Swapping side chains on a nanobody against a Dabb family protein

The target is a Dabb family protein from the PVC group of bacteria, and the sequence used may be a single domain of it. The binder is a 121-residue nanobody.

Target sequence: MLVHTVYFWLKSDLTAAQREAFAAALASLRGIPMEAFYTGRPAALPARPVVDATFDHAITCVFADIAAHNVYQTHPLHLAFLAQCKTWWTRVQIYDAN

Starting nanobody: QVQLVESGGRLVQTGGSLRLSCAASGDTSRVVVMGWFRQAPGKEREFVAAILVRGRGQYYADSVAGRFTISRDNAKNTVALQMNSLKPEDTAIYYCAAFARIYGYDFILYWGQGTQVTVSS

A model of the two together, with the target as the first chain:
């Protein structure tokens, strides 16, 4: 299994409508074949020094293997998400583990 | 290096149908996905439909699934969007898009100029 986790930091001057559109576009990625898909915002948990809660949105994608991940990367729904949203973030951080 | 020209946008009545067309020209050898996006007044540009240029696969936004059909004509490098059961909320400028793969997972995104679709009550 490959676990693909992505954290997004959005531009501070986005409107509420733009933030809502980002969340909806990000959620649309669940239509891409994979083992599991989760999306969320920073959890309302007590602050701790080792916890980075500075991101705005996160996704976790579980793929059966690297080949399934590669299909995701070029999938039309993933490209559509990038086309709609890429100019709205200032930072992206990716962690890939298997 | 890729030029996209849309056609077919016009005023139609609620419940009506309309067919949009997009012709791609120039260096299309790296184009892997073509699709349609739309932007309604006061809203952000949103995904409508996409199609693989090679192989099989059509993908739709939930808001248009079952009503719109994307298709391609390989001989003419054209992509069409058949829009049925149109609603006032489908009123928007419709943009053709092409995704050209350049290296690894990088791509260049090309846009057409847009074609206006207006759905009256």

Numbering is sequential along each chain, with no antibody scheme applied. The site is mostly helical, spanning the target's His69 to Trp88 and taking in Gln18. Its middle, around Pro76, Leu77, Leu79, Ala80 and Ala83, is hydrophobic, with polar residues such as Asn70, Gln73, His75 and Lys86 on either side. The nanobody meets it with all three CDR loops and part of its framework.

Each round changes the incumbent, the best design so far, and is compared with it. All structures and outcomes here are model predictions, untested by experiment.

Round 1. F99Y, in CDR3, ranks worse and is dropped. The binder's Phe99 rests against the target's Leu79 and Ala83. Tyrosine keeps those contacts and adds hydrogen bonding to the backbone of both residues. Helical backbone groups usually have partners already, so the new bonding may not repay the cost of taking a hydroxyl out of water.

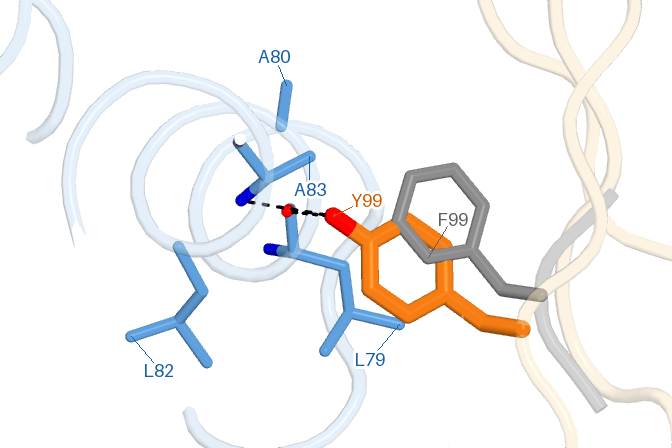
F99Y beside the target's Leu79, Ala80, Leu82 and Ala83, with the old side chain gray, the new one orange and target residues blue. Dashes in these pictures mark polar contacts in a single prediction; only those that persist from model to model count as bonds in the text.

Round 2. With Y105E, also in CDR3, computed binding goes down, so Tyr105 stays. The tyrosine lies against the target's His69, Asn70 and Gln73 and hydrogen-bonds to Asn70, whereas glutamate touches only Gln73. This polar patch seems to suit a broad ring tipped with a hydroxyl better than a flexible acid.

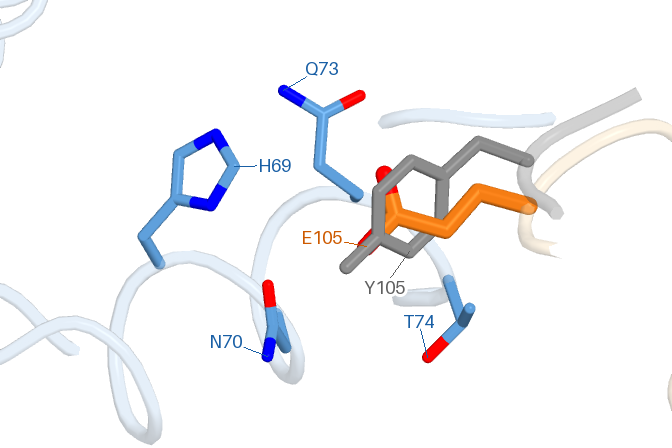
Y105E with the target's His69, Asn70, Gln73 and Thr74.

Round 3. D106E, the next position in CDR3, ranks better and becomes the incumbent. The swap keeps the negative charge and lengthens the side chain by one carbon. Neither residue holds a steady contact with the target, so the contacts do not explain the gain.

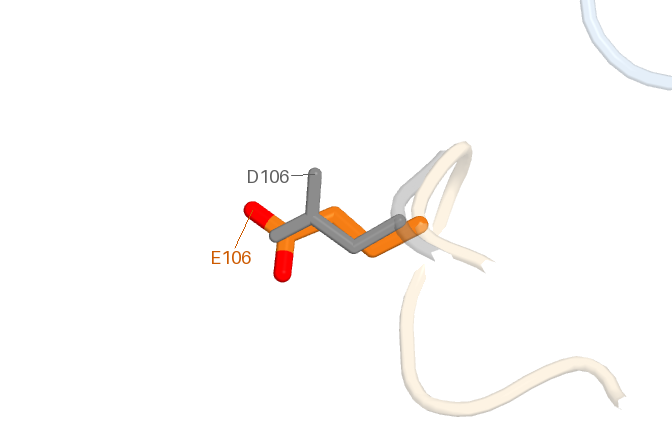
D106E, with no target residue near enough to draw.

Round 4. Predicted affinity is higher with L52Y in CDR2, and the swap is carried forward. Leucine and tyrosine both lean on the target's Pro76. Aromatic faces stack well against proline rings, so the gain may come from a better fit to the same partner.

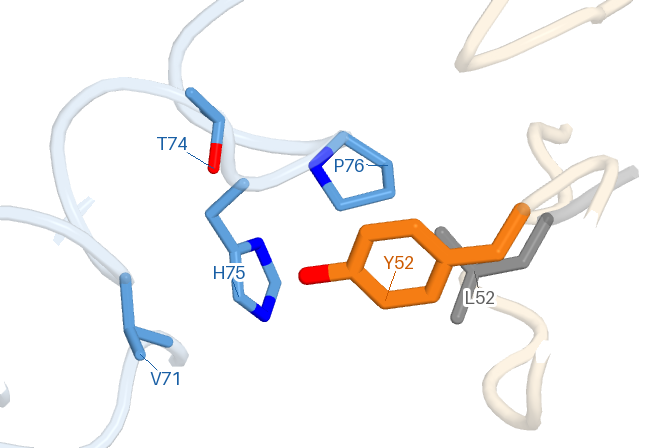
L52Y with the target's Val71, Thr74, His75 and Pro76.

Round 5. Y59V, in CDR2, ranks lower and is set aside. In the incumbent, Tyr59 covers the target's His75, Pro76 and Leu77 and hydrogen-bonds to His75. Valine keeps Pro76 and Leu77 but no longer reaches the histidine. Farther off, the backbone hydrogen bond linking the binder's Phe47 to the target's Gln84 disappears, as does the contact of the binder's Tyr105 with the target's His69. The tyrosine may therefore help seat the whole nanobody.

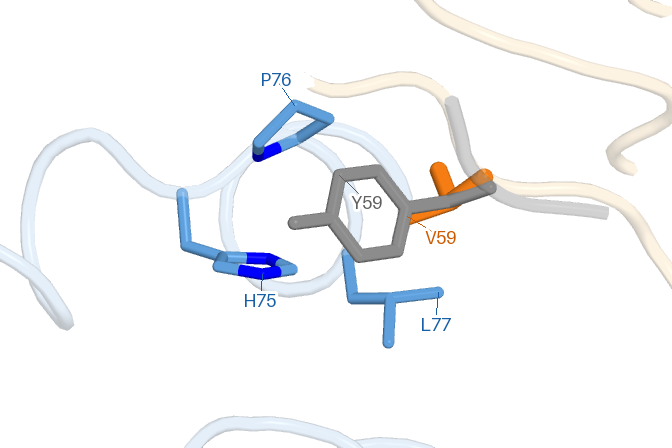
Y59V with the target's His75, Pro76 and Leu77.

Round 6. F107W, in CDR3, leaves computed binding about the same, and Phe107 remains. Both rings sit against the target's Thr74 and Leu79. There appears to be room for the larger ring, but it finds no new partner.

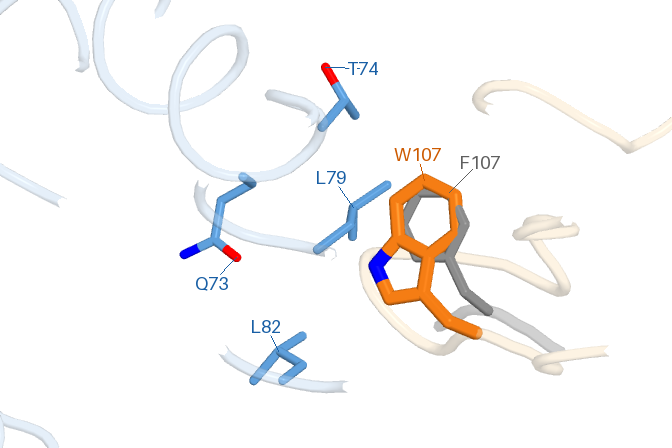
F107W with the target's Gln73, Thr74, Leu79 and Leu82.

Round 7. V33S+Y59D, in CDR1 and CDR2, ranks far worse and is discarded. The variant cannot be placed on the target with confidence, so its contacts are unknown. Beforehand, the binder's Val33 touches the target's Pro76 and Leu79, while Tyr59 spans His75 to Leu77. Small polar groups probably make poor cover for this largely hydrophobic surface, though the loss cannot be divided between the swaps.

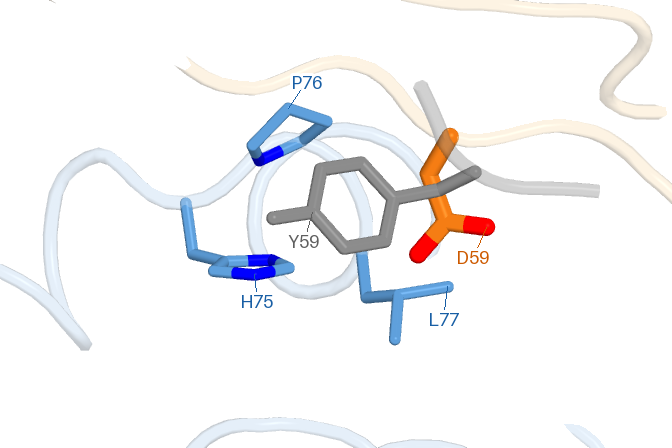
Y59D with the target's His75, Pro76 and Leu77.

Round 8. Under Y59K, computed binding goes down sharply, and the incumbent keeps its tyrosine. Lysine still reaches the target's His75, Pro76 and Leu77, but the hydrogen bond to His75 is gone, along with the backbone bond between the binder's Phe47 and the target's Gln84. Taken with valine and aspartate, this suggests that the position favors a rigid, uncharged ring with a polar tip, and that reach alone is not enough.

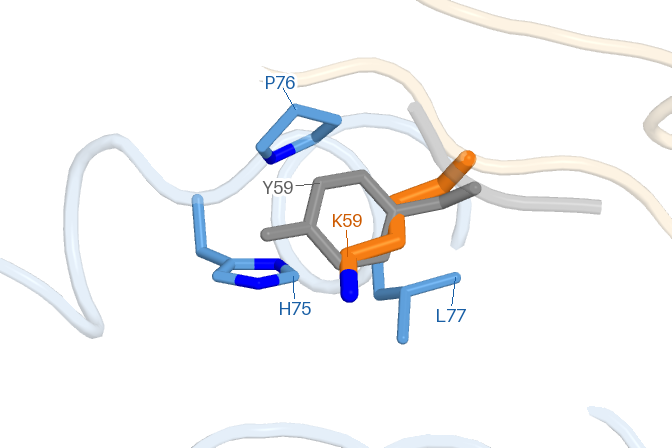
Y59K with the target's His75, Pro76 and Leu77.

Round 9. A50R+Y105A, in CDR2 and CDR3, ranks much lower and is not kept. No reliable binding arrangement emerges. The binder's Ala50 only grazes the target's Pro76, and a long, charged arginine may crowd that spot. Alanine at 105 removes the ring that covers the target's His69, Asn70, Gln73 and Thr74, and the hydroxyl available to Asn70. Either swap, or both, could be responsible.

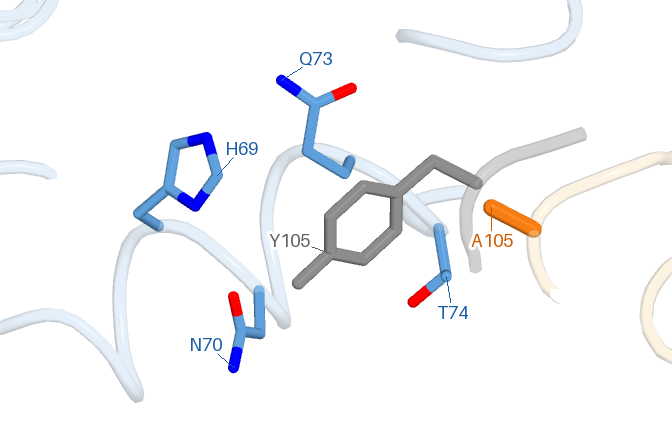
Y105A with the target's His69, Asn70, Gln73 and Thr74, the variant laid onto the earlier design's pose.

Round 10. Predicted affinity is far lower for F99P+L109G, both in CDR3, and the incumbent stands. The variant's position on the target is uncertain. The binder's Phe99 had covered the target's Leu79 and Ala83, and its Leu109 had also met Ala83. Besides removing hydrophobic bulk, proline restricts the backbone and glycine loosens it, so the pair may reshape the loop.

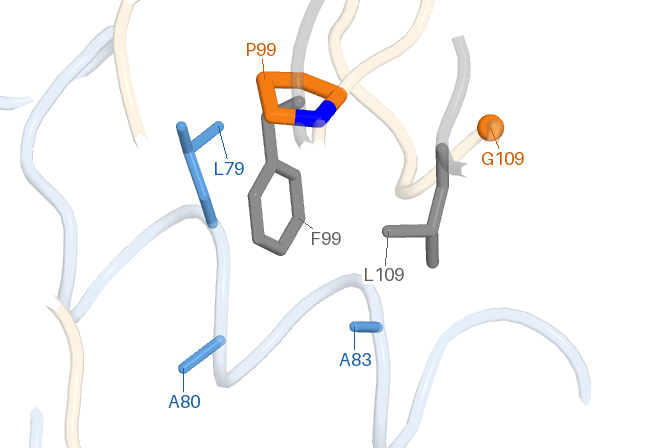
F99P+L109G with the target's Leu79, Ala80 and Ala83, the variant laid onto the earlier design's pose.

Round 11. G55K+L109E, in CDR2 and CDR3, ranks higher and takes over as the incumbent. The binder's position 55 has no lasting target contact as glycine or lysine. Glutamate at 109 keeps leucine's contact with the target's Ala83 and adds a salt bridge to Lys86. An acid suits this charged edge of the site, but with the swaps made together, neither can be given the credit.

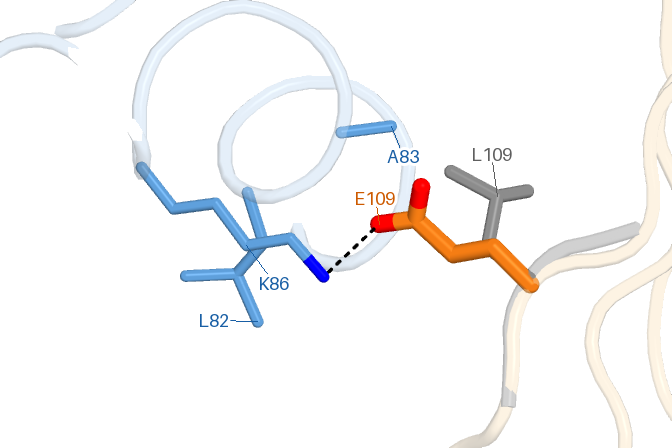
L109E with the target's Leu82, Ala83 and Lys86.

Round 12. Y103S+G104L, in CDR3, ranks about level with the incumbent and is not adopted. Neither tyrosine nor serine at 103 engages the target steadily. At 104, leucine just brushes the target's Thr74, where glycine has no stable contact. This stretch of the loop seems to lie largely outside the interface.

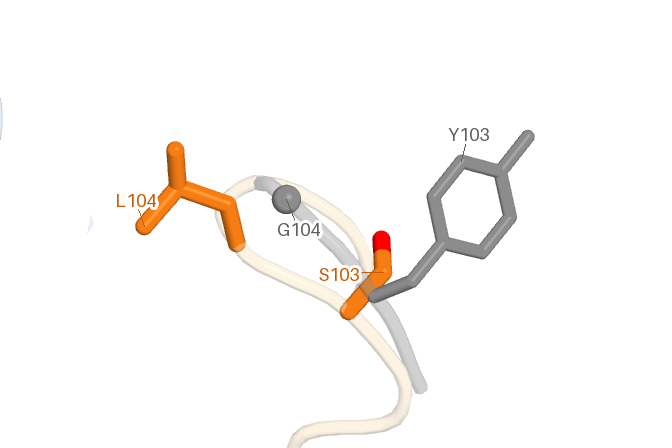
Y103S+G104L, with no target residue near enough to draw.

Round 13. I102R, in the same stretch, makes little difference to predicted affinity, so Ile102 stays. Neither side chain settles against the target, which may be why trading a hydrophobic group for a positive charge matters so little.

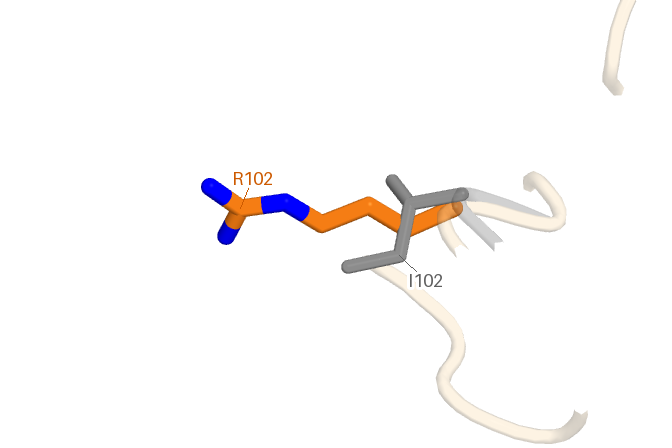
I102R, with no target residue close enough to show.

Round 14. With G104L alone, computed binding holds roughly steady, and the glycine is retained. Leucine again makes only glancing contact with the target's Thr74, probably burying too little surface to help. The result also argues against round 12 having hidden a gain behind a loss.

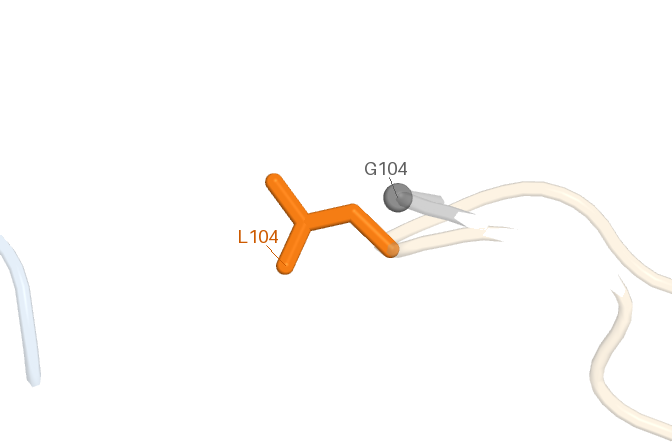
G104L, with no target residue near enough to draw.

Round 15. Q58T, in CDR2, ranks about the same and is left behind. Although it adjoins the binder's sensitive Tyr59, position 58 makes no consistent target contact with either polar side chain. Neighbors in sequence can point in different directions and play very different roles.

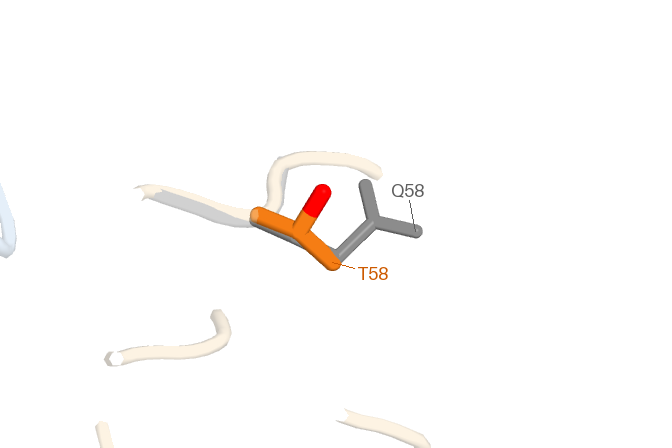
Q58T, with no target residue close enough to show.

Round 16. Predicted affinity is essentially unchanged by E109N, and the incumbent keeps Glu109. Asparagine loses the salt bridge to the target's Lys86 and only skims Ala83. The bridge thus appears dispensable, perhaps because water competes for charges at the rim, and it is a doubtful explanation for the gain in round 11.

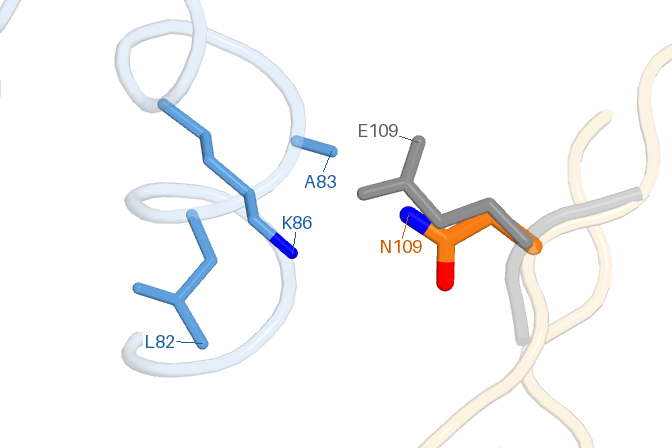
E109N with the target's Leu82, Ala83 and Lys86.

The best design overall is the incumbent from round 11, carrying L52Y+G55K+D106E+L109E. It ranks far better than the start, and its interface is predicted with confidence.

Final nanobody: QVQLVESGGRLVQTGGSLRLSCAASGDTSRVVVMGWFRQAPGKEREFVAAIYVRKRGQYYADSVAGRFTISRDNAKNTVALQMNSLKPEDTAIYYCAAFARIYGYEFIEYWGQGTQVTVSS

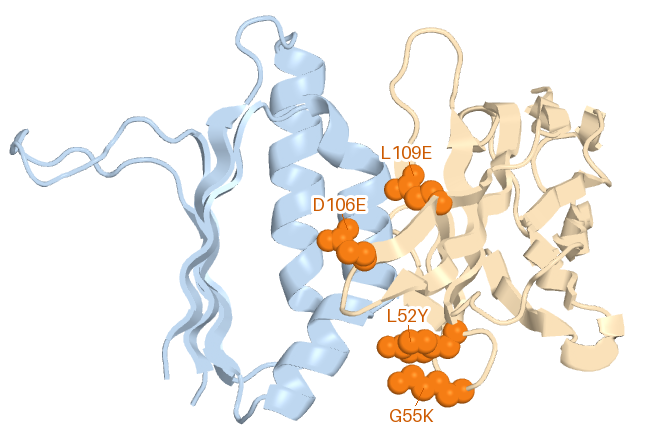
The whole final complex, with the target pale blue, the binder pale orange and the side chains that differ from the start as orange spheres.

Against this target, the predictions favor aromatic cover along the helical face. The binder does best with Tyr52 on the target's Pro76, Tyr59 across His75 to Leu77, Phe99 on Leu79 and Ala83, and Tyr105 over His69, Asn70, Gln73 and Thr74. At binder position 107, phenylalanine or tryptophan serves against the target's Thr74 and Leu79.

The binder's Val33, changed only in a pair, adds hydrophobic contact with the target's Pro76 and Leu79. Its framework contributes too, though it is never varied: Phe37, Phe47 and Trp111 share the target's Leu77, Ala80 and Ala83, while Glu44 meets the target's Gln18 and Trp88.

The margins are more forgiving. Binder position 109 accepts glutamate or asparagine, and the swaps at 58 and 102 to 104 change little. Glu106 is favored over aspartate for reasons the contacts do not reveal, and Lys55 is kept without a separate test.

The predictions argue against small or charged replacements for the binder's Tyr59 and Tyr105, against a hydroxyl on Phe99, and against paired swaps that strip side chains from the central contacts. An added hydrogen bond or salt bridge does not by itself promise higher predicted affinity.